# Designing a minibinder for a pentatricopeptide repeat protein

A tyrosine stands out from one helix of our target, a pentatricopeptide repeat-containing protein from rosids, with an arginine one turn before it and an alanine one turn after. What should a 92-residue minibinder offer such a surface?

Target sequence: MKESGSKPSTSTLNILINEYAKVDGAIESTKLLELMSQEENIQPNDRTYNHLVKAWCNRKNIKEARNVVYKMLASSGIYPNVVMYNTIARAYAEVAKTYKAEQMIFEMQTNKVAPNECACGIIVSGYSKEGNTTDALRFVYRMKELGL

Starting binder: PSPELEDALSAARELLEALKELYRKEKKPADKKMKKFAIKNIKKLIEAAEQGDKEAARHLYMIVSNMPYAPDIQWTRTIERFMRAYLAYAAQ

Here is the predicted structure of the unmutated complex.
Amino acid sequence: MKESGSKPSTSTLNILINEYAKVDGAIESTKLLELMSQEENIQPNDRTYNHLVKAWCNRKNIKEARNVVYKMLASSGIYPNVVMYNTIARAYAEVAKTYKAEQMIFEMQTNKVAPNECACGIIVSGYSKEGNTTDALRFVYRMKELGL
Amino acid sequence: PSPELEDALSAARELLEALKELYRKEKKPADKKMKKFAIKNIKKLIEAAEQGDKEAARHLYMIVSNMPYAPDIQWTRTIERFMRAYLAYAAQ
């Protein structure tokens, strides 16, 4: 049995999570989060969750990416930033579910996270690739009405 | 408190009780610990929102809108009730 000084730091675990995320290691990264959750001195931070969300999105497992967002909000009290919303929105658009990516933009606004030009581009490009010019135009007009 | 906010908070209390049941059934220690933190956090947010804290109510909305767990139709209807009531409240 080792004393607390032998346990990995939050910084060390985040490095490992990031390295696993780069090589499609979403399951391994999730196991590291579970290890962090068992330790009182190791707290996940926004980088921890950003890497996990990206790793699950890279695997096209958006359900698990959303589960990570829930844990981030409910268990750690950490709120998504524009980068995380864009990561999830892009993942939805890539699987031809751009209407769900648009729901992420609405969620951003409700949660006082300002959408940027990148976020809007993801939605327009997604609808265009799906051949849905009607929804692409509707979205553009709605964004102009909201001053974006 | 407005009727819309009270309806949202009533739904949030139902979701909290459902989460407590999931916590009691959870066998993996890490998942159980995370559920304990979530229950504690949501309870604090409900209490703050009851006292007029608008940011706590918005934080509850962020949490509920991202809930991935839908064990039955009653859970799903309760989420929908919360979302509808909160959005009506926030529009004022």

The tyrosine is target Y70, flanked by R66 and A74, and the binder meets this surface with its second and third helices. Every structure and outcome here is a model's prediction, plausible but unverified by experiment. We compare each variant with its parent, the best design so far.

## R58F+H59R+Y61N+N66Q

Problem: On helix 3, binder R58 touches target N111 and K112, H59 meets target Y79, Y61 meets target T110, and N66 hydrogen-bonds to target R66 and E107. Is replacing all four favourable?

Solution: No, it is predicted to be very unfavourable. The model finds no reliable placement for the binder, and we cannot single out a mutation.

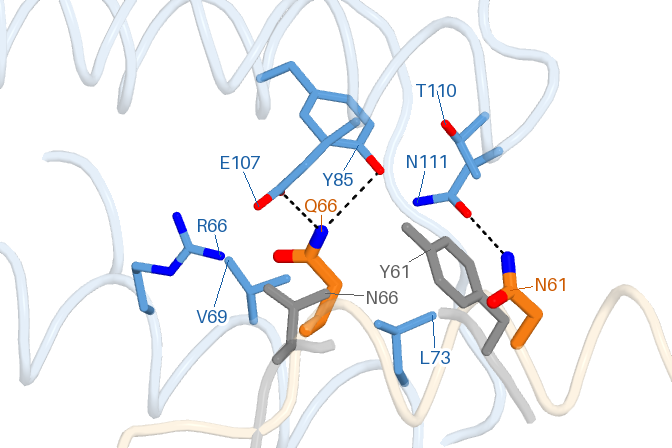
N66Q and Y61N near target R66, E107 and T110, with old side chains gray, new ones orange and target residues blue. These views use one predicted model apiece and draw its polar contacts as dashes; the text goes by what most predictions agree on, which may be fewer bonds.

## L19R+K33M+H59R+N66K

Problem: Binder L19, on helix 1, grazes target Y70, while K33, on helix 2, hydrogen-bonds to the backbone of target S37. What happens when they change along with binder H59 and N66?

Solution: Predicted binding deteriorates sharply, with no dependable pose. Lysine beside target R66 may be repelled, though the other mutations could matter as much.

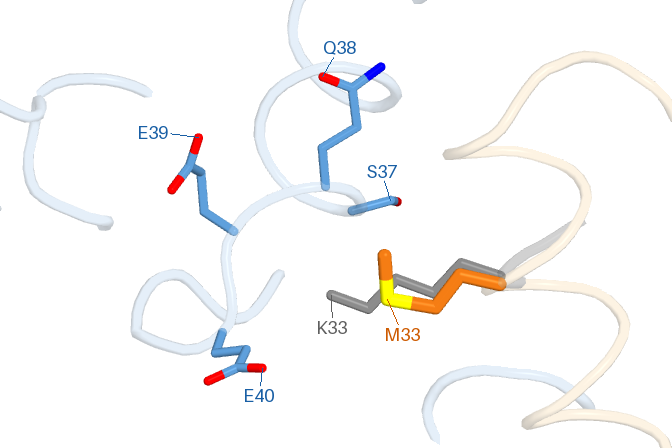
K33M laid onto the parent's pose, near target S37 and Q38.

## N66D+Q74D

Problem: Binder N66 bridges target R66 and E107, while binder Q74, in a loop, has no lasting contact. Will aspartates let the binder engage more strongly?

Solution: No, less strongly, the model predicts, and the pose is uncertain. An amide both donates and accepts hydrogen bonds, whereas aspartate only accepts and may repel target E107.

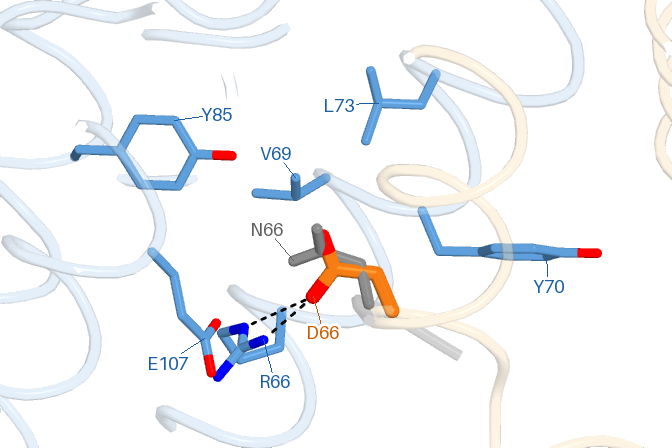
N66D near target R66, Y70 and E107.

## A38F+Y61P

Problem: Binder A38, on helix 2, rests against target A74, and binder Y61 against target T110. Are phenylalanine and proline favourable here?

Solution: No, the prediction is far worse, without a credible complex. Proline lacks the backbone hydrogen a helix needs and may distort helix 3, while phenylalanine may crowd the target.

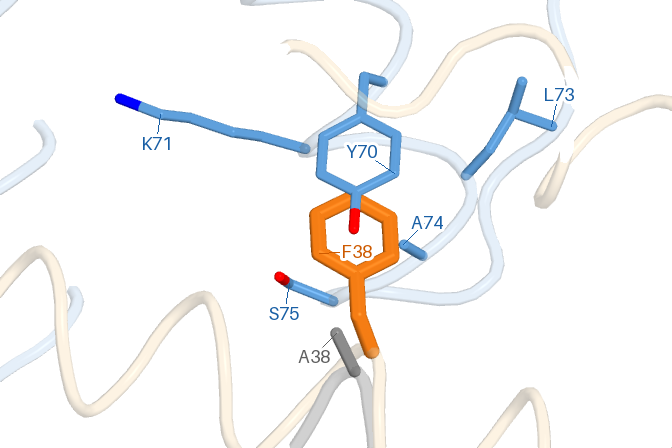
A38F laid onto the parent's pose, near target K71, A74 and S75.

## N41F+Y61F+I63R+S65V

Problem: Binder I63, on helix 3, nestles against target Y70, L73 and A74. Binder N41 hydrogen-bonds to the backbone of target A74, and the backbone of binder S65 to target R66. What happens when all three change, together with Y61F?

Solution: Computed binding falls steeply, and no clear pose emerges. Pushing arginine's charge into a hydrophobic patch is one plausible cause.

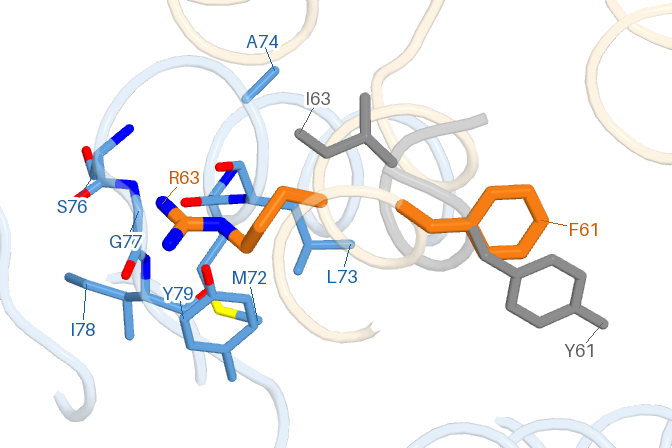
I63R and Y61F laid onto the parent's pose, with target L73, A74 and Y79.

## L19T+D31R+Y61F+I63V

Problem: Binder D31, on helix 2, lies near the like charge of target E34. Will reversing its charge, while trimming binder L19, Y61 and I63, strengthen engagement?

Solution: No, engagement is predicted to be much weaker, with no settled placement. Lost hydrophobic packing might outweigh any electrostatic benefit, but we have no contacts to confirm it.

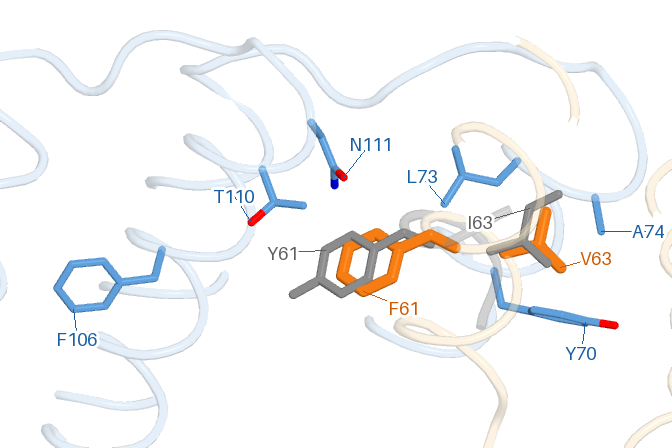
I63V and Y61F near target L73, A74 and T110.

## A30H+F37N

Problem: On helix 2, binder A30 touches target E34, and F37 lies against target S75. Could you say whether more polar side chains are favourable?

Solution: Yes, they are predicted to be favourable, and this variant becomes the parent. Binder H30 keeps the contact and hydrogen-bonds to target S37, N37 still meets target S75, and R58 gains a hydrogen bond to target N111. Polar groups plausibly suit these serines, though neither mutation is tested alone.

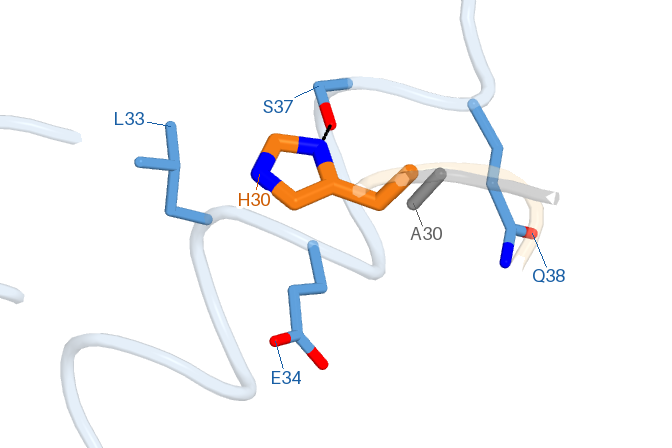
A30H near target E34 and S37.

## R58Q+M67F

Problem: Binder R58 hydrogen-bonds to target N111 but sits near the positive K112 beside it. Binder M67, also on helix 3, leans on target Y70. What happens with glutamine and phenylalanine?

Solution: Modelled binding deteriorates. Binder Q58 hydrogen-bonds to the backbone of target T110 but leaves N111 and K112, while binder F67 still meets target Y70. The lost packing may cost more than removing the charge saves.

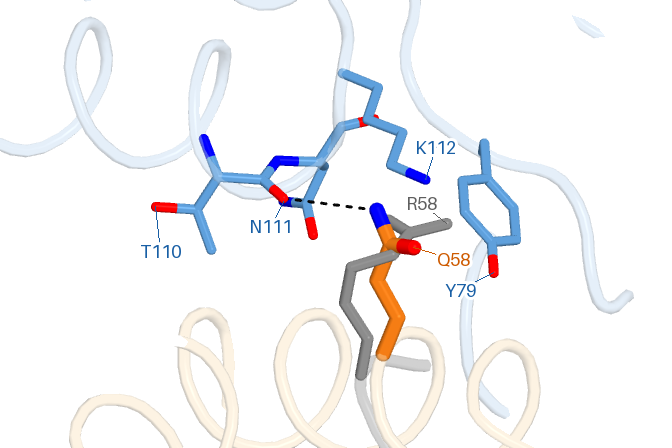
R58Q near target T110, N111 and K112.

## A38I+I63F

Problem: Binder A38 and I63 converge on target A74 from neighbouring helices. Will larger hydrophobic residues engage it more strongly?

Solution: No, far less strongly in the prediction, which yields no trustworthy pose. Enlarging both probably overfills a close fit.

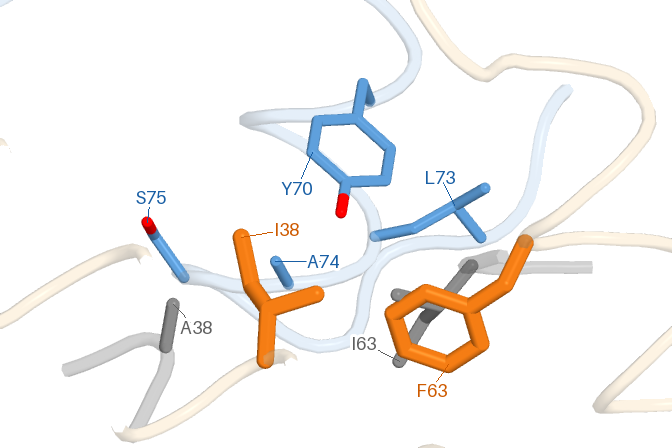
I63F and A38I near target Y70, L73 and A74.

## H30A+P68Q

Problem: Binder H30 contacts target E34 and S37, and P68, late in helix 3, touches target Y70. Is it favourable to restore alanine and exchange the proline for glutamine?

Solution: Yes, the model finds it favourable, and we have a new parent. Binder A30 touches target E34 and Q38, Q68 reaches target K63 and R66, and binder Y69 gains contacts with target K63 and E64. Removing proline may let the helix end settle. Evidently the histidine is dispensable here.

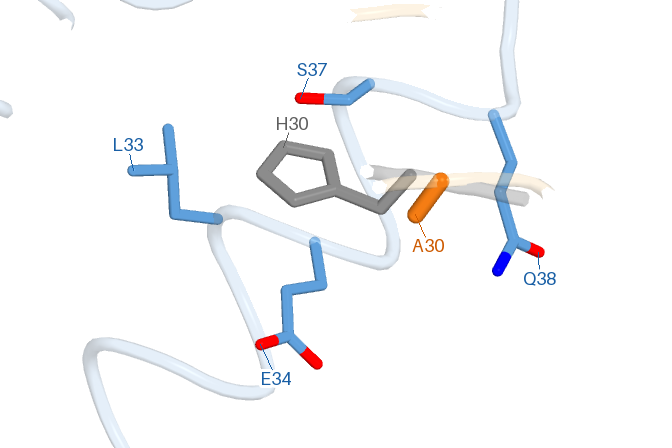
H30A near target E34, S37 and Q38.

## A30Y+N41Q

Problem: Binder A30 sits against target E34 and Q38, while N41 hydrogen-bonds to the backbone of target A74. What happens when both grow?

Solution: Predicted binding stays about level, so we keep the parent. Binder Y30 lies on target E34 and S37, Q41 only brushes target A74, and binder A38 and Y69 pick up target Y70. Gains and losses seem to cancel.

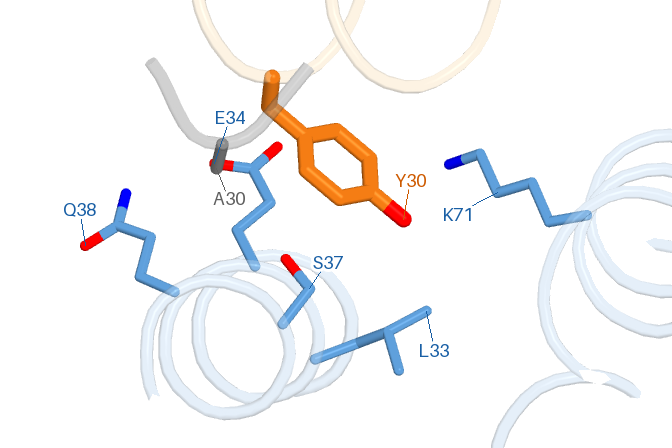
A30Y near target E34, S37 and Q38.

## A38G+I63R

Problem: Return to binder A38 and I63, which meet around target A74. Will glycine and arginine hold the target more strongly?

Solution: No, the expected hold is far weaker, and the pose is unresolved. Both variants carrying I63R fare badly, which suggests a cost for burying charge, although glycine may also loosen helix 2.

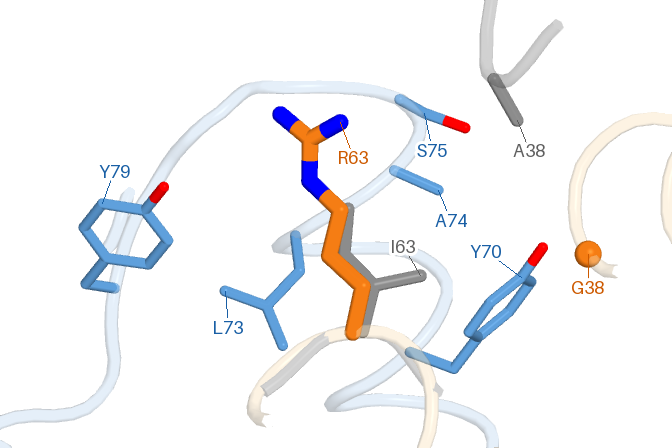
I63R and A38G near target L73, A74 and Y79.

## M34T+A38H

Problem: Binder M34 spans target S37, K71 and S75, and one turn along, binder A38 touches target A74. Is shrinking the first and enlarging the second favourable?

Solution: It is predicted to be neutral, and the parent stays. Binder T34 makes only glancing contact, but H38 covers target K71, A74 and S75, hydrogen-bonding to the serine. Histidine may replace what methionine supplied, so binder position 38 can accept bulk in some settings.

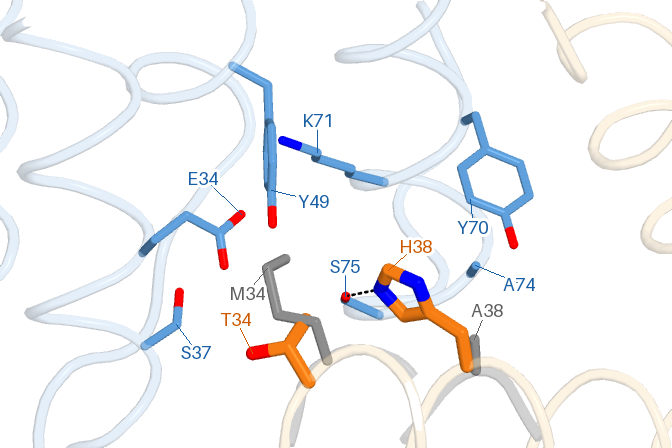
A38H and M34T near target K71, A74 and S75.

## N37K+Y61M+M62I+N66E

Problem: Binder M62, on helix 3, lies among target L73, Y79, P80 and N111. Binder N37 meets target S75, Y61 meets target T110, and N66 links target R66 and E107. What happens when all four change?

Solution: Computed binding deteriorates greatly. Binder K37, M61 and I62 keep most of the old packing. Binder E66 forms a salt bridge with target R66 but lies near the negative target E107, and that repulsion may outweigh the attraction.

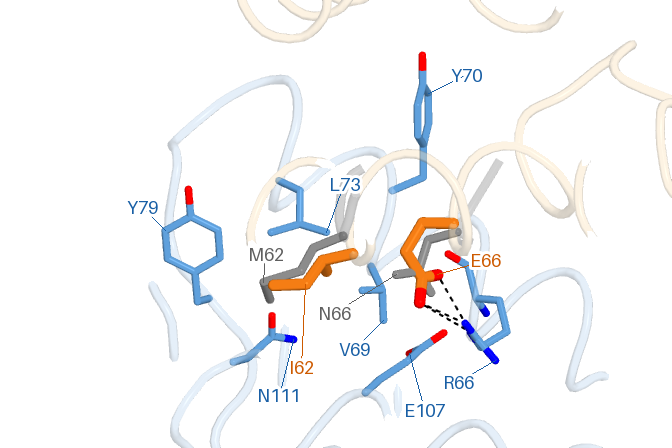
N66E and M62I near target R66, Y79 and E107.

## M34E+H59Y+N66E+Q68N

Problem: Binder M34 touches target S37, K71 and S75, H59 hydrogen-bonds to target Y79 and the L73 backbone, and Q68 meets target K63 and R66. Will changing these alongside N66E strengthen engagement?

Solution: No, predicted engagement is much weaker. Binder Y59 hydrogen-bonds to the target backbone at L73, G77 and I78, but binder E34 retains only target K71, and N68 loses steady contact. Binder E66 again faces both target charges. Repulsion and lost packing probably share the blame.

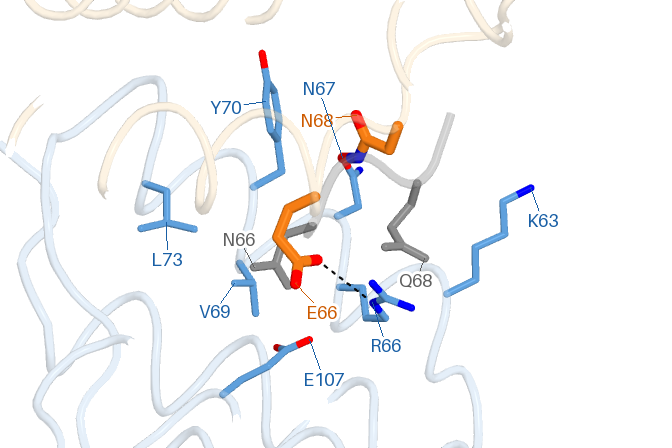
N66E and Q68N near target K63, R66 and E107.

## P1M+S10D+R58L+N66Q

Problem: Binder P1, at the chain's start, and S10, on helix 1, have no lasting target contact. Binder R58 lies against target N111 and K112, and N66 bridges target R66 and E107. Is this set of mutations favourable?

Solution: Yes, it is predicted to be favourable, and all four are carried forward. Binder L58 keeps the packing without a positive charge beside target K112, while Q66 preserves the amide bridge. Elsewhere, binder N37 gains a hydrogen bond to target S75, and Y69 to target R66. Relief of repulsion is a likely contributor, though nothing isolates it.

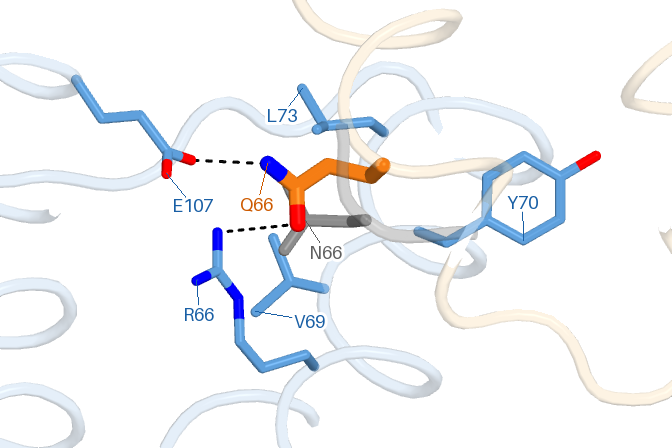
N66Q near target R66, Y70 and E107.

## Q66F+Y69M

Problem: Binder Q66 hydrogen-bonds to target R66 and E107, and binder Y69, ending helix 3, bonds to the same arginine. What happens when both become nonpolar?

Solution: Modelled binding deteriorates. Binder F66 packs widely, reaching target L73, Y85 and M104, but M69 has no steady partner. The added packing apparently fails to repay the lost hydrogen bonds.

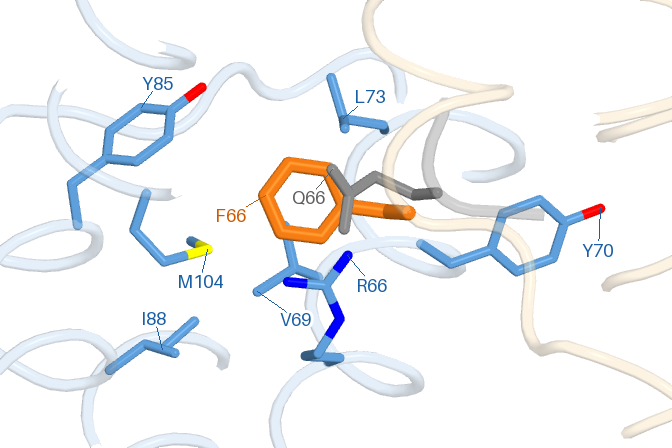
Q66F near target R66, Y85 and M104.

## M62R+Q66L

Problem: Binder M62 touches target L73, Y79 and N111, while Q66 rests on target V69 and Y70 as it makes its bridge. Will arginine and leucine engage more strongly?

Solution: No, less strongly, by the model's estimate. Binder R62 hydrogen-bonds to the backbone of target N111 but leaves target L73, and binder L66 keeps the packing without the bridge. Either loss could explain the decline.

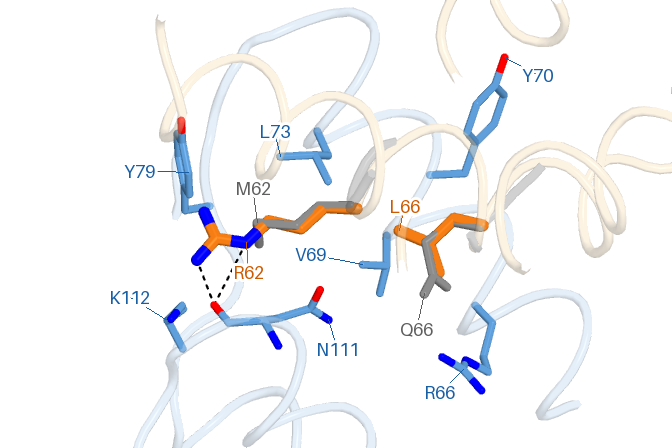
Q66L and M62R near target V69, L73 and N111.

## M34L+N37D+Y69I+A70G

Problem: Binder M34 covers target Y70, K71 and S75. Binder N37 hydrogen-bonds to target S75, and Y69 to target R66, while binder A70, in a loop, touches target Y70. Is replacing these favourable?

Solution: No, it is predicted to be very unfavourable. Binder L34 shifts toward target S37, D37 loses its hydrogen bond, and I69 and G70 lose steady contact. Binder Q66 also lets go of target E107. Thinner coverage around target R66 and Y70 is a likely cause.

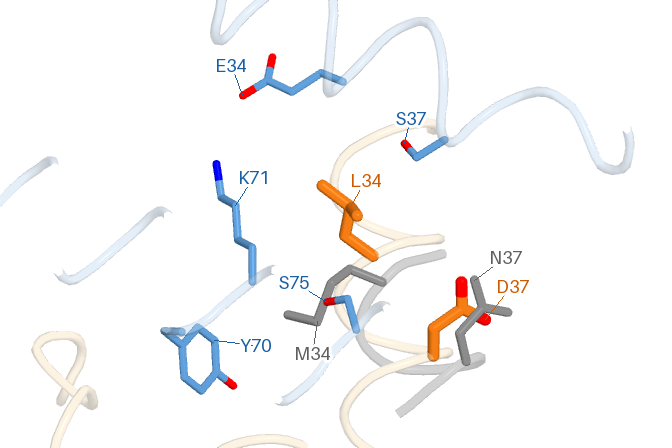
M34L and N37D near target S37, Y70 and S75.

## P1M+S10D+F37N+R58L+N66Q+P68Q

These mutations make up the best design overall, which is predicted to bind far better than the start, through a confidently modelled interface.

Final binder: MSPELEDALDAARELLEALKELYRKEKKPADKKMKKNAIKNIKKLIEAAEQGDKEAALHLYMIVSQMQYAPDIQWTRTIERFMRAYLAYAAQ

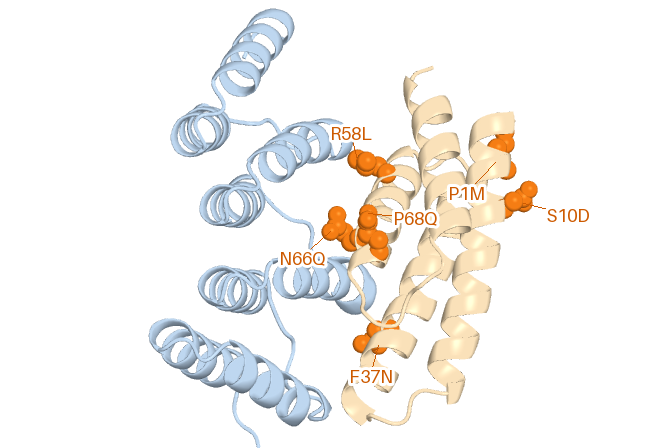
The final complex, with the target pale blue, the binder pale orange and side chains that differ from the start as orange spheres.

So what does this target want? On binder helix 3, the predictions favour an amide at position 66, able to hydrogen-bond to both target R66 and E107. They favour hydrophobic M62 and I63 against target L73, H59 against target Y79, an uncharged leucine at position 58 beside target K112, and Y69 reaching target R66. Glutamine appears preferable to proline at binder position 68, perhaps for the helix's sake, since it has no steady contact in the final complex.

On binder helix 2, they favour M34 across target Y70, K71 and S75, a small polar N37 beside target S75, and A38 against target A74, although histidine there is tolerated alongside M34T. Binder position 30 seems permissive. Binder M67, A70 and I73 complete the cover over target Y70.

The predictions discourage charged or nonpolar residues at binder position 66, arginine at 62 or 63, proline in the middle of helix 3, and enlarging 38 and 63 together. Because every variant combines mutations, each of these preferences remains an inference.